Researcher: The target is a DUF2487 family protein from Bacillaceae: MKWNVKDVELFIREKEYVDTALIPLLPVDFGANMKRAAEQGEFIQLLSMHLERQFKGRLVLLPSITYLQEPEVEGEILSSWRVQAKEGGFSHVFFLTADKRWNSLGEEELGSFFYVPSIPLEHMEEQYKHAAMEDQLKSLIPKMIKNWG

The starting design is a 94-residue minibinder: NKLVEKFLKKAEKLVKRLEKFVENDVPLQSVLRFAKHFGKHVKKDGGTTDEAKYFVFQLKHIAELVEDESAEKLRQDIQNLFEEVSKQEEKENQ

Backbone model:
């Protein structure tokens, strides 16, 4: 499921079966790291679409959270999203990022926080993008299953 | 294409050095695994300079994610190969 009116109406009716919010984290940088932030964002958006397809029927792909600064400064925003999503009926809230700076916050503080180093999509021919995402899912899926319990 | 094979052989030596730096980093191992599979595909099918450039670009990307200061020589060697392949690609696209 995705974040649109039709799928949200279905989620409201099927909360017993659809219990997970997937929230991609997208960096924005207006300085020296502008291109790296854009590259990480492109990767996370494509990976999140593949994750939604892999686990459709259990997760809803939410709109991404964009951030400008260091993860330590913005961590309280994620905590607020997690609390409110859980109150809204999501038993699990998964954050997805290619920004290794989030690792400093620790998994226990953020709960189900998933770091995946990006694969550069710049100069990648379209025929390889599907295989690249599927290859990264192989290492990510076991971690997600473990977090579901 | 003998020139692409030369680039690929140089890149494979860099992969072996890079594997040492990521041996304890499971997420980076996954990214390197994809790059290695791509490199084998280029080699098997007699790939293009564009594909060889992308293979080296992936290695450059991974080496930049390695935070170890002792990898600086490796990063520079990868950058030098990337520049060499990029120059050849530009000549072919005239």

Modeller: All structures and binding changes here are computed predictions, not experimental observations.

Researcher: Binder F57, in helix 3, rests against target P120 and H123. Does F to H at position 57 weaken or strengthen the association?

Modeller: It is predicted to weaken it, so the starting design stays. The mutant has no reliable bound structure, but histidine, smaller and more polar, probably covers the proline ring less well.

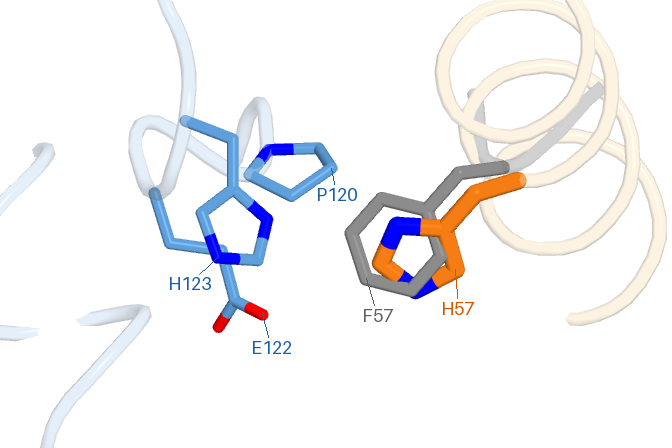
F to H at position 57 beside target P120, E122 and H123, with the old side chain gray, the new one orange and target residues blue. In every panel, a dashed line is a polar contact in that particular model; some don't hold up in repeat predictions, and the text doesn't count them.

Researcher: Binder F38 contacts target Y128, while binder E51 hydrogen-bonds to that tyrosine near target E125. How would you classify binding with F to R at position 38 and E to D at position 51?

Modeller: As decreased in the prediction, with no dependable placement. Arginine may lose aromatic packing, and the shorter aspartate may miss the tyrosine, but their effects cannot be separated.

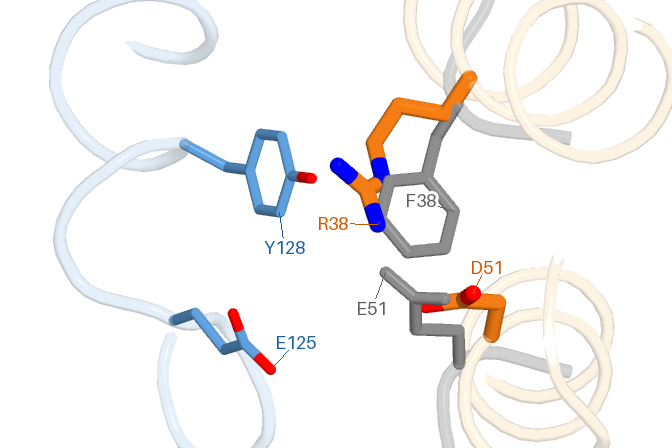
F to R at position 38 and E to D at position 51, with target E125 and Y128.

Researcher: Binder F34 sits among target I119, M124, A132 and D135. Binder Y54 touches target H123 and M124 and hydrogen-bonds to the P120 backbone. How does the mutant with F to L at position 34 and Y to M at position 54 compare?

Modeller: It is expected to bind more weakly than the start, and its contacts are uncertain. Both mutations remove aromatic rings, possibly leaving this largely nonpolar patch underfilled.

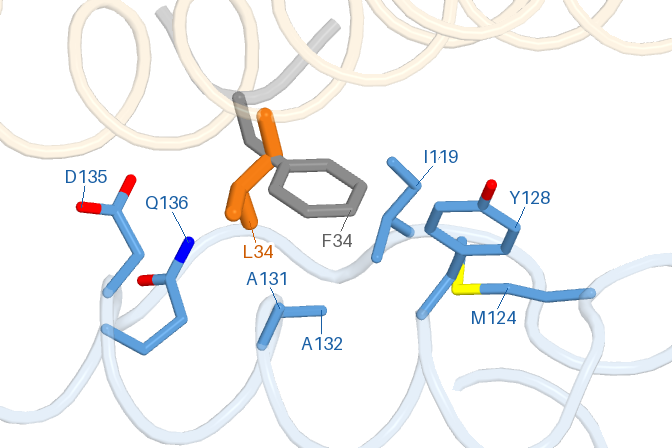
F to L at position 34, with target residues including I119, M124, A132 and D135.

Researcher: Would Y to I at position 54 alone, replacing that same hydrogen-bonding tyrosine, be preferred over the start?

Modeller: No, the start is predicted to bind better. The mutant's geometry is unresolved, but isoleucine, like methionine, lacks the ring and hydroxyl that seem to suit this target loop.

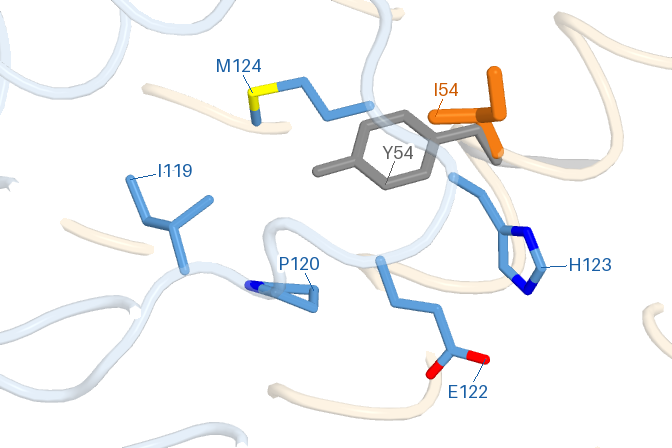
Y to I at position 54, overlaid on the earlier design's pose, near target P120, H123 and M124.

Researcher: Binder V31 lies against target P117 and I119, and binder L65 grazes target K100 and P117. Do V to S at position 31 and L to Q at position 65 reduce affinity?

Modeller: Yes, predicted affinity falls, leaving the start as the best design so far. No trustworthy complex emerges, though either polar replacement could sacrifice hydrophobic contact.

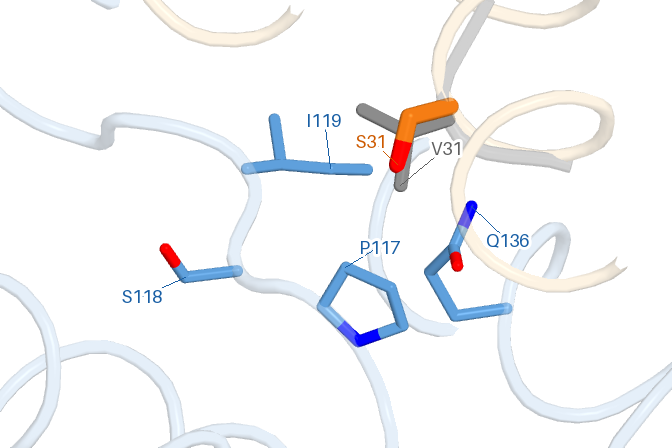
V to S at position 31, overlaid on the earlier design's pose, near target P117 and I119.

Researcher: Binder H37, in helix 2, has no consistent target contact. With H to K at position 37, would binding suffer?

Modeller: No, modelled binding improves greatly, and the mutation is carried forward. Binder K37 forms a salt bridge with target D135. Lysine's reach and positive charge probably gain more than any repulsion from nearby target K138 costs.

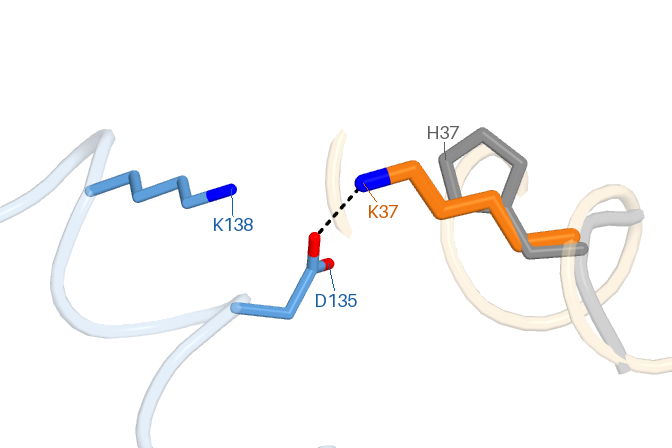
H to K at position 37, with target D135 and K138.

Researcher: Binder F34 now contacts target I119, A132 and D135. Does F to H at position 34 weaken or strengthen the association?

Modeller: It weakens it sharply in the prediction, with no clear bound arrangement. Histidine keeps a ring but adds polarity, suggesting that this site prefers a large hydrophobic group.

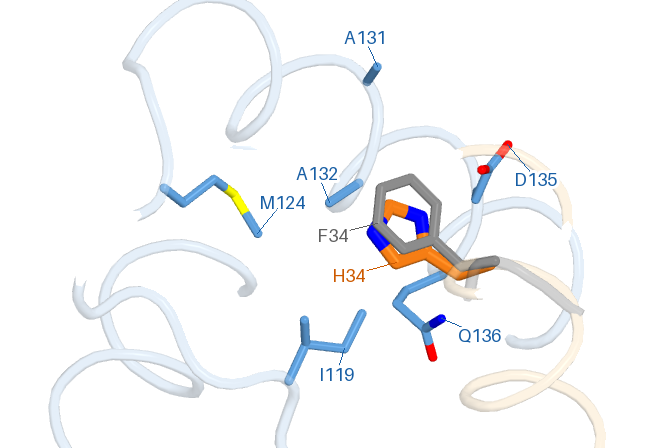
F to H at position 34, with target residues including I119, A132 and D135.

Researcher: Binder V31 touches target P117, and binder F57 covers target P120, E122 and H123. How would you classify binding with V to E at position 31 and F to A at position 57?

Modeller: As greatly decreased, by prediction. The new contacts cannot be assigned, but burying a charge or deleting a ring could each be costly.

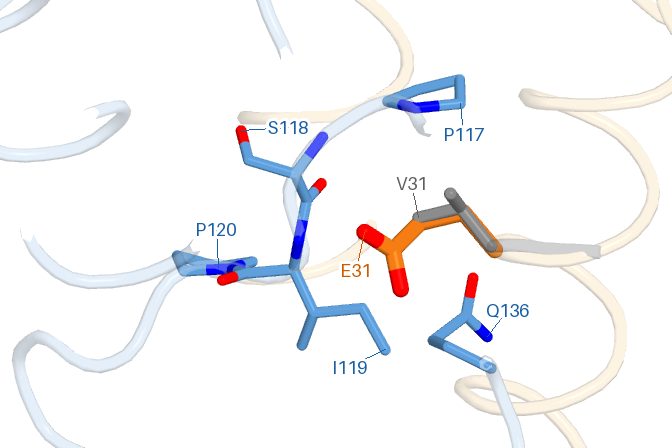
V to E at position 31, overlaid on the earlier design's pose, near target P117 and I119.

Researcher: Binder R33 forms a salt bridge with target D135, and binder E64 brushes target R36. With R to Y at position 33 and E to D at position 64, how does binding compare?

Modeller: It is expected to be much weaker than for the best design so far, and the placement is uncertain. Losing the salt bridge is a plausible cause, although the shortened acid may contribute.

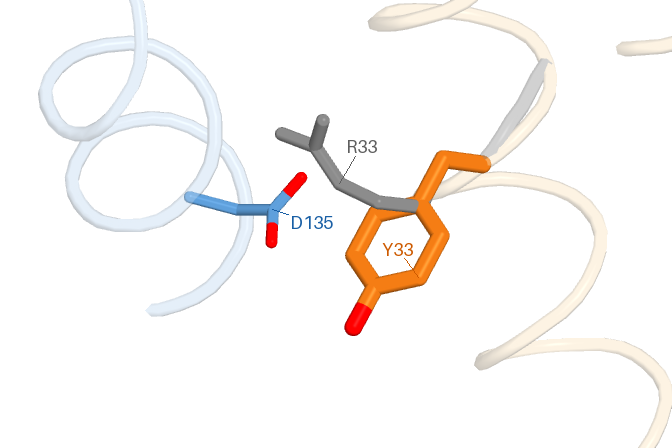
R to Y at position 33, overlaid on the earlier design's pose, with target D135.

Researcher: Binder V26 has no lasting target contact, while binder S30 hydrogen-bonds to target Q136 through backbone and side chain. Would V to E at position 26 with S to N at position 30 be preferred?

Modeller: Yes, this mutant is predicted to bind better, so both mutations are kept. Binder E26 forms a salt bridge with target K143. Binder N30 retains the backbone bond, while its side chain lies against target S139 and hydrogen-bonds to it. Binder R33 also gains a hydrogen bond to that serine. The wider polar network probably helps, though neither mutation can be credited alone.

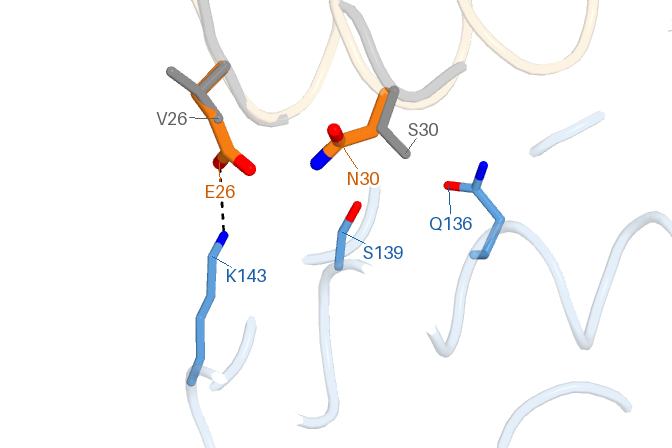
V to E at position 26 and S to N at position 30, with target Q136, S139 and K143.

Researcher: Binder V31 still meets target P117, and the backbone of binder L65 now hydrogen-bonds to target K100. Do V to L at position 31 and L to D at position 65 reduce affinity?

Modeller: Yes, computed affinity drops steeply, without a reliable structure to explain why. Leucine might crowd a valine-sized space, or aspartate might destabilize helix 3.

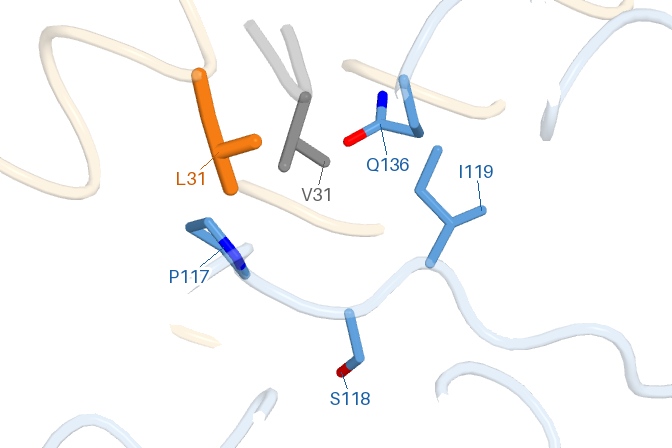
V to L at position 31, with target P117, S118, I119 and Q136.

Researcher: Binder P27 nestles against target Y115 and P117, and binder F38 against target Y128. With P to L at position 27 and F to V at position 38, would binding suffer?

Modeller: Yes, it is predicted to suffer badly, and the contacts are unresolved. Both replacements are nonpolar, so shape probably matters at one or both sites.

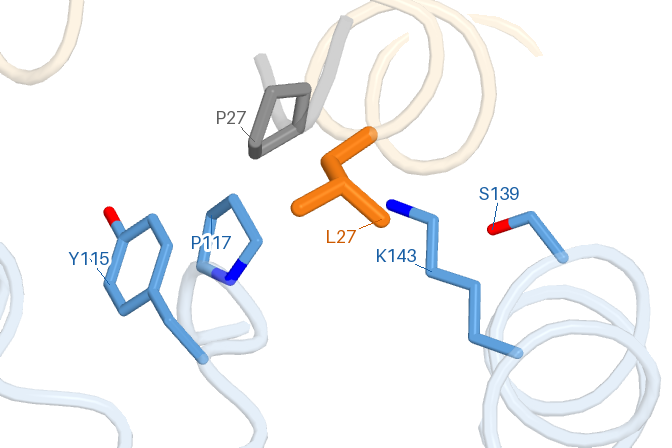
P to L at position 27, with target Y115, P117, S139 and K143.

Researcher: Binder Q58 only skims target I119 and P120. Does Q to L at position 58 weaken or strengthen the association?

Modeller: Neither: predicted binding is about the same, so glutamine stays. Leucine settles against target P120 and binder F34 gains contact with target M124, while binder F57 loses target E122. These small changes may cancel.

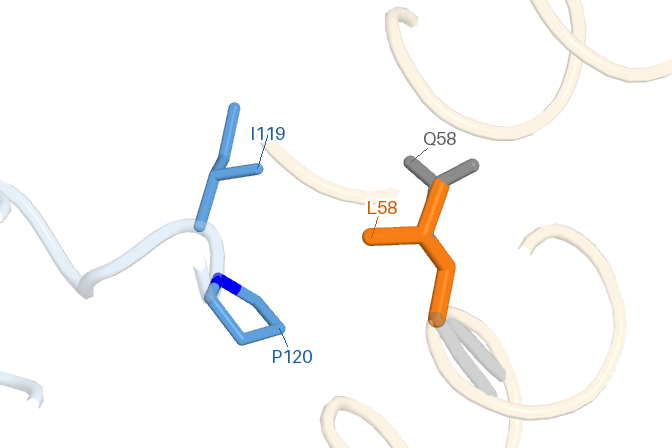
Q to L at position 58, with target I119 and P120.

Researcher: Binder E51 hydrogen-bonds to target Y128 near the like-charged E125, and binder loop residue E67 forms a salt bridge with target K100. How would you classify binding with E to M at position 51 and E to W at position 67?

Modeller: As greatly decreased in the model. Methionine scarcely reaches target Y128, and tryptophan touches target K100 without pairing with its charge. Losing one or both polar interactions probably outweighs any relief from repulsion.

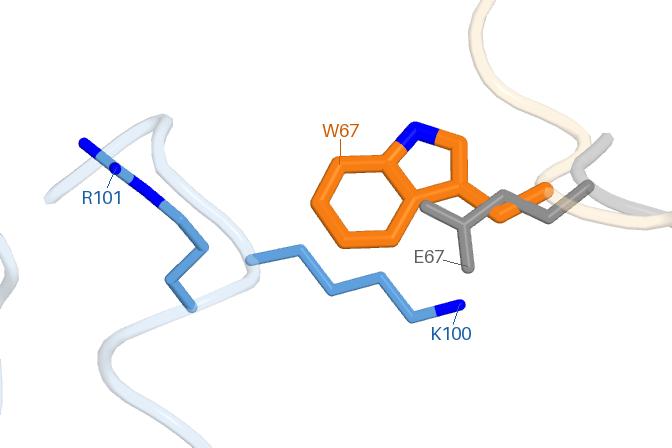
E to W at position 67, with target K100 and R101.

Researcher: Binder D45 has no stable target contact, and binder D50 lies near target E125, another acid. How does the mutant with D to I at position 45 and D to K at position 50 compare?

Modeller: It is predicted to bind more tightly than the best design so far, and both mutations are kept. Binder I45 grazes target Y128, and binder K50 rests against target E125. Binder E51 and K53 gain packing against target Y128 and H123 respectively, while binder H41 loses its hydrogen bond to that tyrosine. Removing charge repulsion may explain the gain, but neither mutation appears alone.

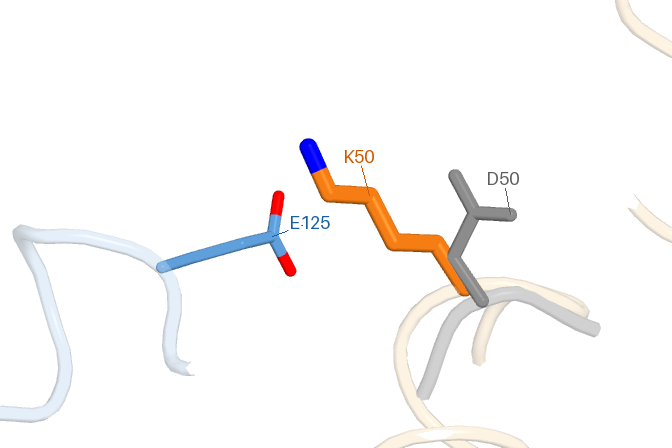
D to K at position 50, with target E125.

Researcher: Which design ranks highest overall?

Modeller: The one carrying E26, N30, K37, I45 and K50, predicted to bind far better than the start: NKLVEKFLKKAEKLVKRLEKFVENDEPLQNVLRFAKKFGKHVKKIGGTTKEAKYFVFQLKHIAELVEDESAEKLRQDIQNLFEEVSKQEEKENQ

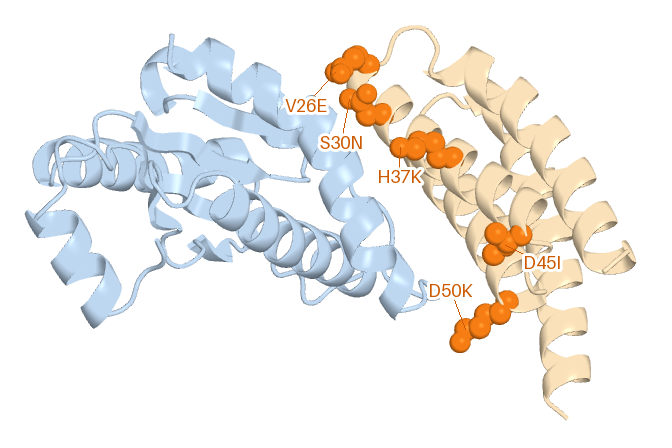
The final complex, with the target pale blue, the binder pale orange and side chains that differ from the start as orange spheres.

Researcher: What does this target want from a binder?

Modeller: The predictions favor a closely fitted hydrophobic center on binder helices 2 and 3. Aromatic F34, Y54 and F57 cover the target around I119, P120 and H123, each supported by a single mutation. Support for binder P27 and V31 against target P117, and binder F38 against target Y128, comes only from paired mutations. Binder H61 hydrogen-bonds to target S118 but is never varied.

Around that center, they favor complementary polar groups: binder R33 and K37 at target D135, binder E26 and E67 at target K143 and K100, binder K50 beside target E125, and hydrogen bonds from binder N30 and E51 to target S139 and Y128. They disfavor shrinking the aromatics, making the center polar, or giving up established salt bridges.